Nanobody substitutions against the exodeoxyribonuclease 7 small subunit

The target is the exodeoxyribonuclease 7 small subunit from a Chloroflexota bacterium: MTDRPLTDLSDDELAGRPFDELVVALQQVVQRLEAGSAGLEESIELYKQGLRLHSACEARLRQAELQISELGRRGVVGAEPEPPSGPADD

The starting binder is a nanobody, numbered sequentially along its chain: QVQLAESGGGLVQPGGSLRLSCSASGGWDSIGSMGWYRQAPGKQRELVASITMRGGGGTNYADSVKGRFTISRDNVEKRVYLEMNNLKPEDTAVYYCNALAELVDYWGQGTQVTVSS

Structure prediction before any mutation:
């Protein structure tokens, strides 16, 4: 097994990681950016990684909202399909 | 740099139990999350369980192991454990310890778990 920066993970690999881990990774990006010790190029790469992590977290929250909405719809006999509802994650 | 070492694997009969241990050296305080993954021959590596290393230690489990496996951490000994109960033949795999520290994924070398009658 090879140690790797998270930048080396594909989008599919990242999406398969636990949600709480994605949150930890996002917090690490923010902490690195807030510390102010990164140069311009490193800061841009950290920001890009933050956007990737945010998107992965957002997708997982959307899946959870869909799951919750589906549980609510199971009480409706002869259920009619409706678009999933819930807040979009920023 | 974090170095991870797994132990506790072995051969066990179906219904049996094992406890895997993962020691971390060279960076415990920088680790934000740890977990266990497994890979059976010819299959992709899959998440088994994970735990955050800060705060209250939020956990996550694969559906196939919920209720049977428990991940825990020991901050004094700088270890993470996977307690595996009611083992089934489909749990047979190499189990890898994983740690996320400072945006880098670290992996152990793996420990074999074999569940066979």
């Amino acid at each position: 097994m090879t140690d790797r920066p998270l930048t080396d993970l594909s989008d599919d690999e990242l999406a398969g990681r636990p949600f709480d881990e994605l949150v930890v990774a996002l917090q690490q990006v923010v902490q690195r950016l807030e510390a102010g010790s990164a140069g311009l190029e490193e800061s841009i790469e950290l920001y890009k990684q933050g956007l990737r992590l945010h998107s992965a977290c957002e997708a997982r929250l959307r899946q959870a909202e869909l799951q919750i909405s589906e549980l609510g719809r199971r009480g409706v006999v002869g259920a009619e399909p409706e678009p999933p509802s819930g807040p979009a994650d920023d | 740099q974090v170095q991870l070492a797994e132990s506790g694997g072995g051969l066990v009969q179906p219904g049996g139990s094992l406890r895997l241990s993962c020691s971390a050296s060279g960076g415990w305080d920088s680790i934000g999350s740890m977990g266990w993954y497994r890979q059976a021959p010819g299959k992709q590596r899959e998440l088994v369980a994970s735990i955050t290393m800060r705060g209250g230690g939020g956990t996550n489990y694969a559906d196939s192991v919920k209720g049977r496996f428990t991940i825990s951490r020991d901050n004094v000994e700088k270890r993470v454990y996977l307690e595996m109960n009611n083992l089934k033949p489909e749990d047979t795999a190499v189990y890898y310890c994983n740690a996320l520290a400072e945006l880098v994924d670290y992996w152990g070398q793996g420990t074999q778990v074999t569940v066979s009658s």

Every structure and effect on binding here is a computed prediction, not a measurement.

The first variant, N98E with Y106N, ranks about level with the starting design. In the binder's CDR3 loop, Glu98 turns a hydrogen bond to target Arg17 into a salt bridge, but also puts negative charge near target Glu21, and the two may cancel. Asn106 rests against target Asp3 as the tyrosine did. The starting design remains the current lead.

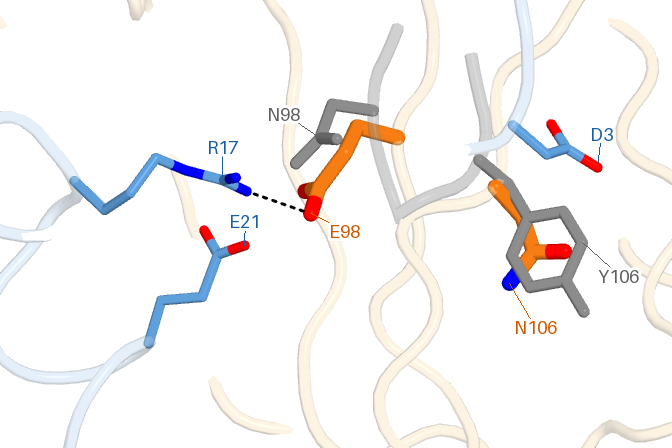
N98E and Y106N beside target Asp3, Arg17 and Glu21, with old side chains gray, new ones orange and target residues blue. Dashes in these pictures mark polar contacts in a single prediction; a bond that most other predictions lack is treated as absent in the text.

T52N with L100K is predicted to destabilize the complex severely, leaving no reliable binding arrangement. In the current lead, CDR2's Thr52 lies against target Asp20 and Val24, and CDR3's Leu100 against target Leu6, Glu21 and Ala25. More polar side chains may suit these partly hydrophobic surfaces poorly, though either substitution could be responsible.

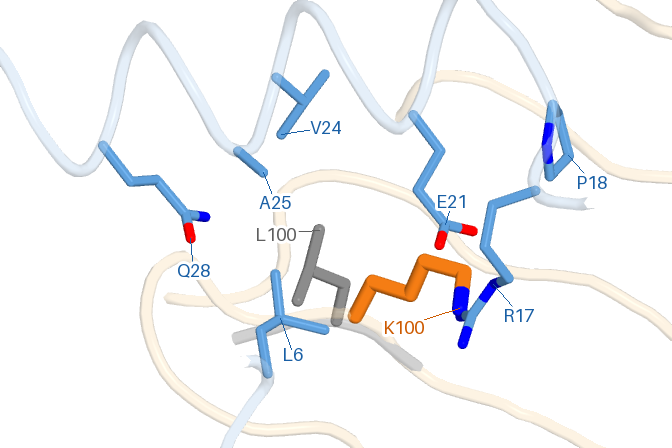
L100K laid onto the earlier design's pose, near target Leu6, Glu21 and Ala25.

S33I with S50A ranks far lower, again without a dependable pose. CDR1's Ser33 normally touches target Glu21, and CDR2's Ser50 meets target Pro18. Both hydroxyls disappear and position 33 gains a branched side chain, but there are no new contacts to show which matters.

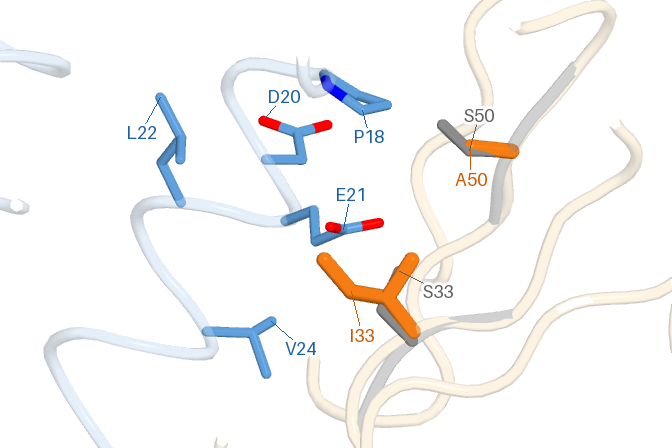
S33I and S50A laid onto the earlier design's pose, near target Pro18 and Glu21.

G58Y leaves the ranking essentially unchanged. The CDR2 glycine only grazes target Asp20, whereas tyrosine lies against it. That extra contact seems to add little, and it is not kept.

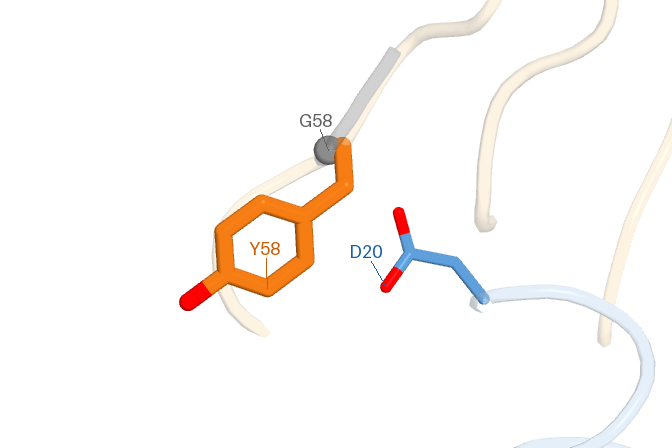
G58Y beside target Asp20.

T52I with V104T is predicted to stabilize the complex, and the pair becomes the current lead. Ile52 meets the same target Asp20 and Val24 as threonine, with a more hydrophobic side chain that plausibly suits the valine. In CDR3, Thr104 settles against target Pro5, which Val104 only brushed. Binder Leu100 gains a backbone hydrogen bond to target Gln28, while binder Asn98 loses its bond to target Arg17. The gain cannot be assigned to either substitution alone.

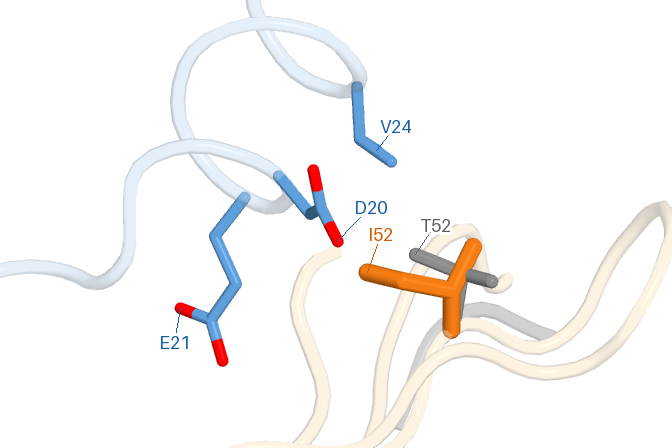
T52I beside target Asp20, Glu21 and Val24.

I52T with D105H ranks lower than the current lead. The restored Thr52 hardly reaches target Val24. In CDR3, Asp105 forms a salt bridge with target Arg17 and a backbone hydrogen bond with target Arg4. Histidine gives up both, bonding instead to target Glu21 and the backbone of Asp3. The lost charge pair and the thinner hydrophobic contact could each contribute.

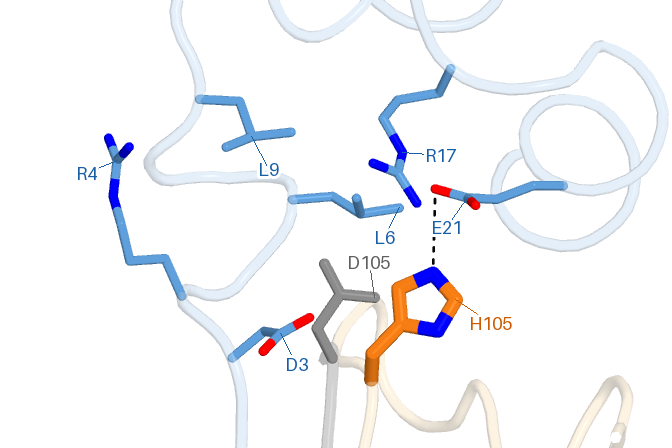
D105H among target Asp3, Arg4, Arg17 and Glu21.

With I52F and A101F, the ranking falls steeply and no credible pose emerges. Ile52 already sits against target Asp20 and Val24, while CDR3's Ala101 just skims target Gln28. One or both rings may be too bulky for the space.

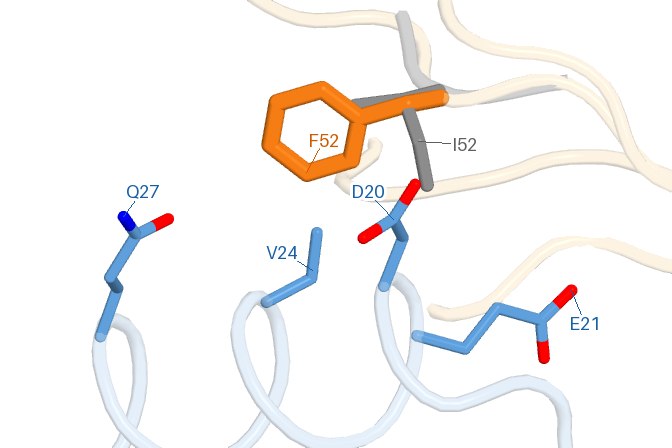
I52F laid onto the earlier design's pose, near target Asp20 and Val24.

T104V with D105E is predicted to destabilize the complex strongly. Glu105 keeps the salt bridge to target Arg17 and adds one to target Arg4, but Val104 makes only glancing contact with target Pro5. The binder's framework residues Arg45 and Tyr96 also leave target Met1. The longer acid may shift the target's N-terminal tail, though the reversion at 104 could share the blame.

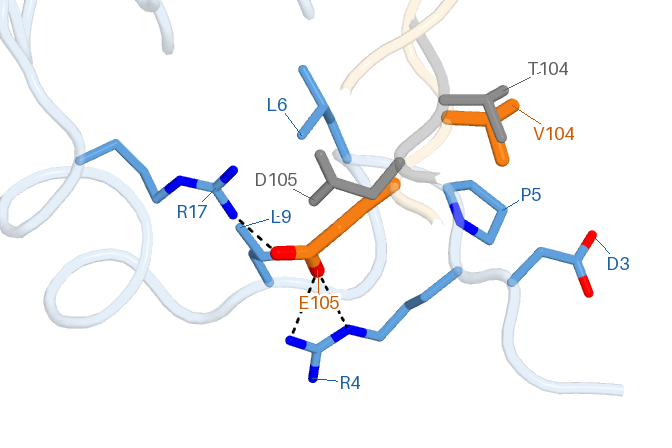
D105E and T104V near target Arg4, Pro5 and Arg17.

Y106T ranks much lower, even though this CDR3 threonine keeps the contact with target Asp3 and adds a hydrogen bond to it. Its neighbors fare less well: binder Thr104 leaves target Pro5, and binder Trp107 loses its backbone hydrogen bond to Asp3. Asparagine was tolerated here alongside N98E, so the trouble may be threonine's branching next to the backbone more than the missing ring.

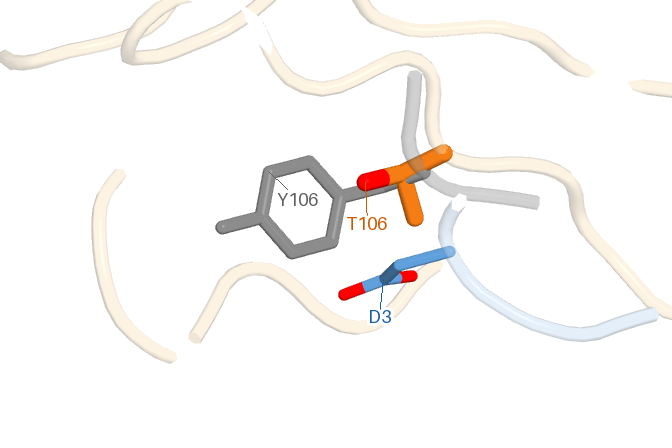
Y106T beside target Asp3.

G32P, in CDR1, is predicted to destabilize the complex. Proline presses against target Val24, which glycine scarcely reached, but binder Leu100 and Glu102 both lose their backbone hydrogen bonds to target Gln28. A stiffer CDR1 may nudge CDR3 out of position.

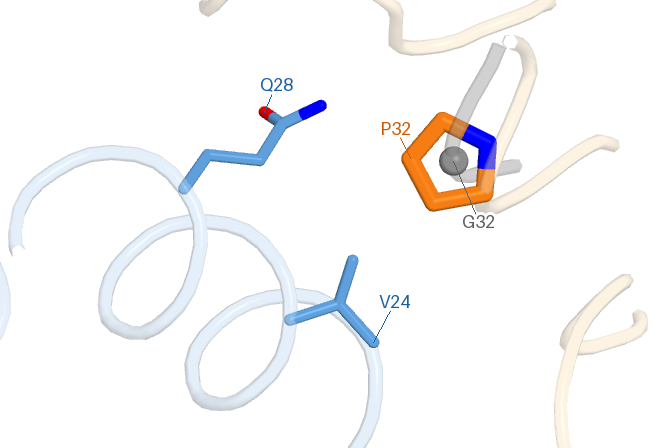
G32P near target Val24 and Gln28.

The variant carrying S33T and Y106L ranks lower. Thr33 adds target Val24 to serine's contact with Glu21, and Leu106 stays against target Asp3. However, binder Ile52 comes away from Val24, and the same backbone bonds to target Gln28 disappear. Those losses may outweigh the new contact, whichever substitution causes them.

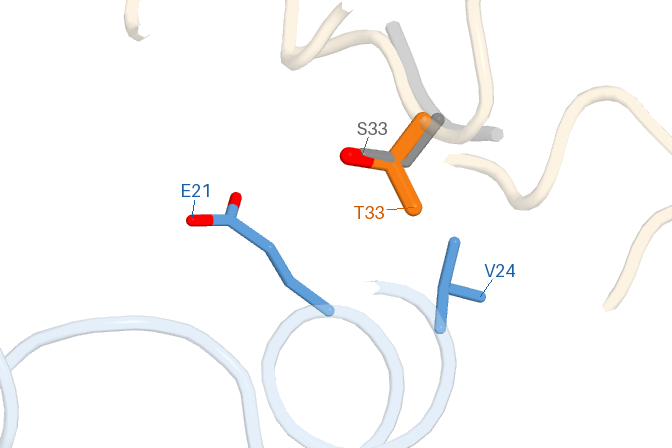
S33T beside target Glu21 and Val24.

E102F with L103F, both in CDR3, brings a large predicted destabilization. Phe102 retains the backbone bond to target Gln28 and lies against Gln28 and Arg32. Phe103 still pairs with the backbone of target Leu6, but abandons leucine's place among target Ala25, Gln28 and Val29 for Leu46 and Gln49. The ring may not fit where leucine does, although it is not tested alone.

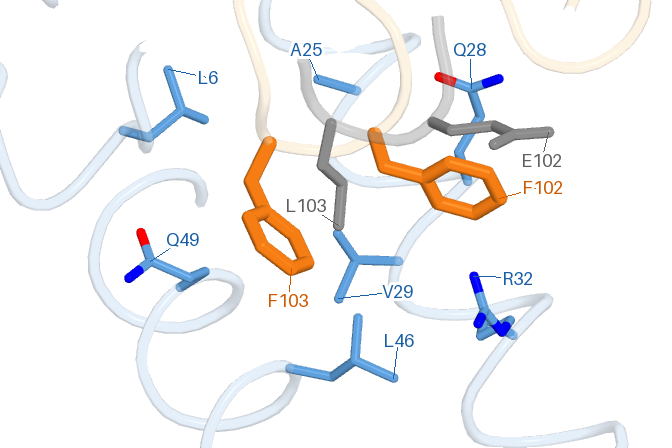
L103F and E102F near target Ala25, Gln28, Val29, Arg32, Leu46 and Gln49.

N98V with D105N ranks below the current lead. Asn98 was only marginally in touch with target Arg17, and valine makes no lasting contact. Neutral Asn105 hydrogen-bonds to target Glu21 but loses both the Arg17 salt bridge and the backbone bond to target Arg4. As with histidine, the new bond may be a poor exchange for aspartate's interactions.

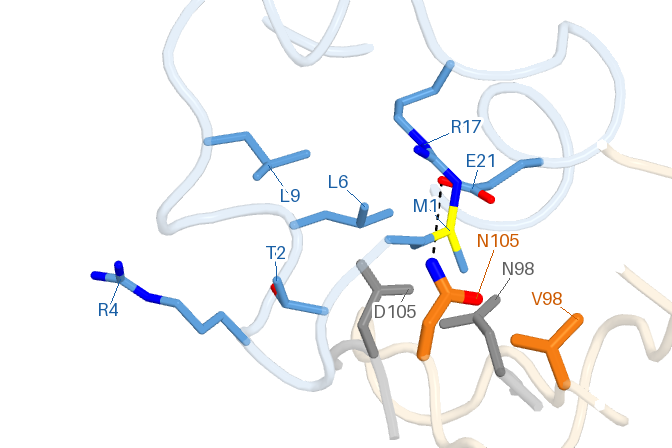
D105N and N98V near target Arg4, Arg17 and Glu21.

S33Y is predicted to stabilize the complex and joins the current lead. Where serine touched only target Glu21, tyrosine spreads across Asp20, Glu21 and Val24. Binder Leu100 also gains contact with target Glu21 and Gln28. A flat ring with a polar tip plausibly suits this mixed acidic and hydrophobic helix face, covering it without displacing binder Ile52 from Val24 as happened in the Thr33 variant.

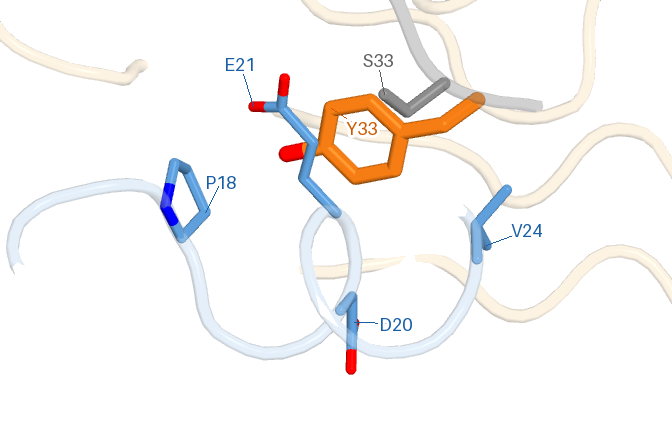
S33Y beside target Pro18, Asp20, Glu21 and Val24.

S30A makes no appreciable difference to the ranking and is not carried forward. Serine and alanine alike sit at the fringe of target Gln28, so this CDR1 hydroxyl appears to contribute little.

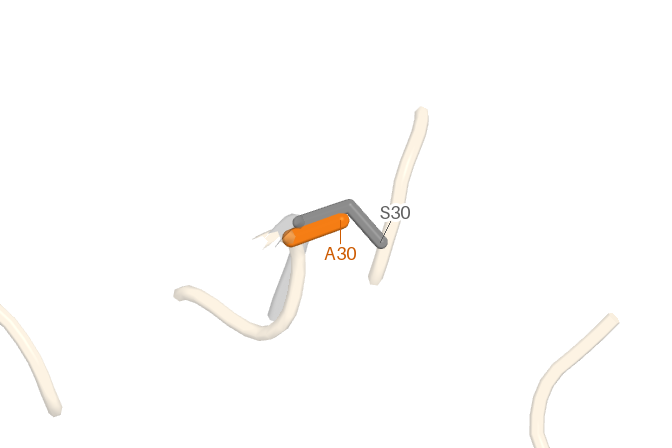
S30A, with no target residue close enough to be drawn.

Y33N with L100S ranks far lower, and the nanobody adopts a different pose. Asn33 now meets target Ser55, Ala59 and Arg62, while Ser100 hydrogen-bonds to target Glu58. Shrinking both large side chains probably removes too much of the packing around target Glu21 and Val24 to hold the original site.

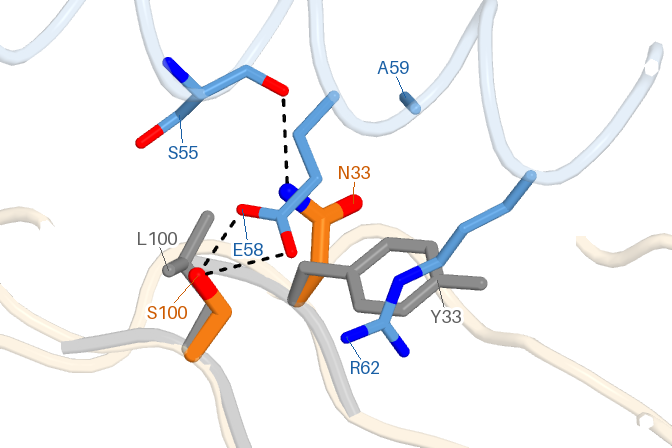
Y33N and L100S, with the old binder laid onto the new pose, near target Ser55, Glu58, Ala59 and Arg62.

L100I is predicted to destabilize the complex sharply. Leucine nestles among target Leu6, Glu21, Val24, Ala25 and Gln28. Isoleucine keeps only the Glu21 contact and the backbone bond to Gln28. The two are equally large and similarly hydrophobic, so the position of the branch probably decides the fit.

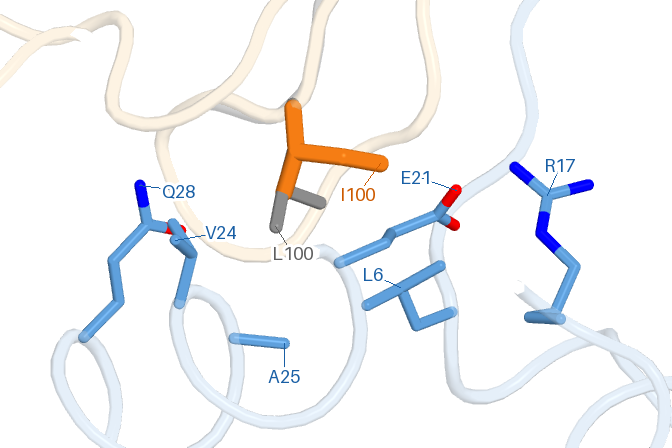
L100I among target Leu6, Glu21, Val24, Ala25 and Gln28.

N98Y drops far down the ranking. Where asparagine only brushed target Arg17, tyrosine lies against target Glu21 and hydrogen-bonds to it. Meanwhile binder Arg45 and Tyr96 lose target Met1, and Leu100 no longer rests its side chain on target Gln28. The ring may crowd the interface enough to disturb its neighbors.

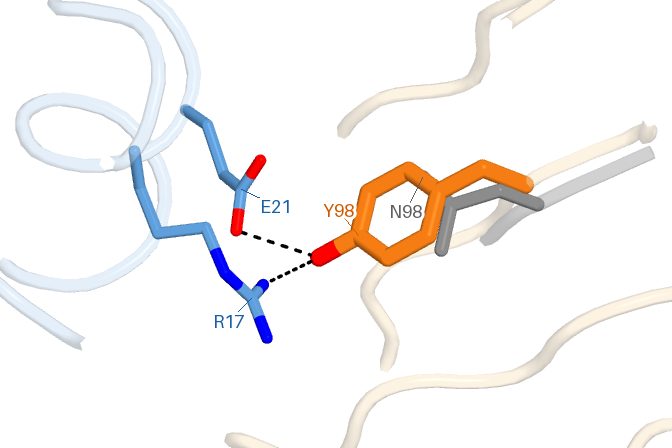
N98Y beside target Arg17 and Glu21.

L100M ranks lower, though less dramatically than isoleucine. Methionine still reaches target Leu6, Ala25 and Gln28, but loses Glu21, Val24 and the backbone bond to Gln28. Binder Tyr33 also leaves target Asp20, and new hydrogen bonds from Tyr33 and Ser50 do not make up the difference. A flexible chain seems to reproduce only part of leucine's fit.

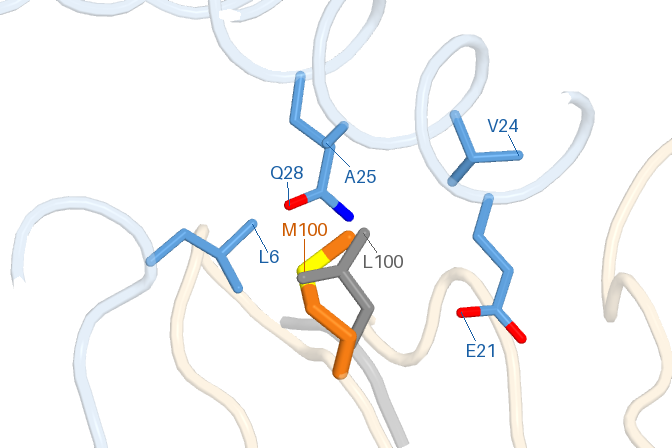
L100M among target Leu6, Glu21, Val24, Ala25 and Gln28.

The best design overall carries S33Y, T52I and V104T. It ranks far above the start, with moderate confidence in its predicted interface: QVQLAESGGGLVQPGGSLRLSCSASGGWDSIGYMGWYRQAPGKQRELVASIIMRGGGGTNYADSVKGRFTISRDNVEKRVYLEMNNLKPEDTAVYYCNALAELTDYWGQGTQVTVSS

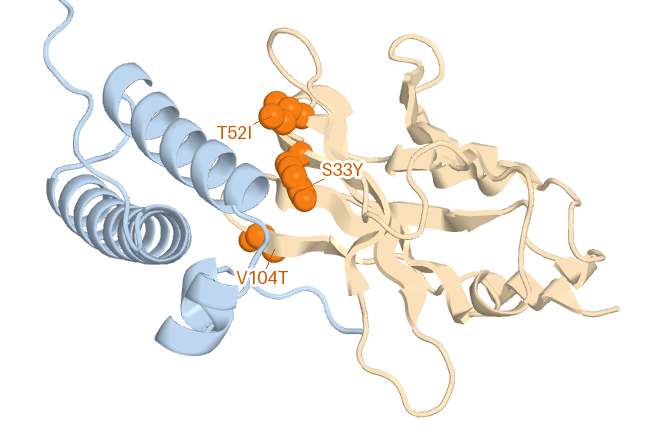
The final complex, with the target pale blue, the binder pale orange and the side chains that differ from the start as orange spheres.

The predictions favor a binder that covers the target helix from Asp20 to Val29 with closely fitted side chains. That means tyrosine at binder position 33, leucine at 100 and, on evidence from paired substitutions, isoleucine at 52 and leucine at 103. Backbone hydrogen bonds from CDR3 to target Gln28 accompany this packing.

Along the target's N-terminal tail, the favored arrangement has binder Thr104 against Pro5, Tyr106 against Asp3, and the framework's Arg45, Tyr96 and Trp107 around Met1. Binder Asp105 pairs with the tail's backbone and supplies a short acidic partner for target Arg17.

The predictions argue against any tested replacement of binder Leu100, proline at 32, tyrosine at 98 and threonine at 106. Less directly, they disfavor phenylalanine at 52 or 103 and changes to Asp105. An added hydrogen bond or salt bridge is not expected to help if it costs the existing fit against the helix or the tail.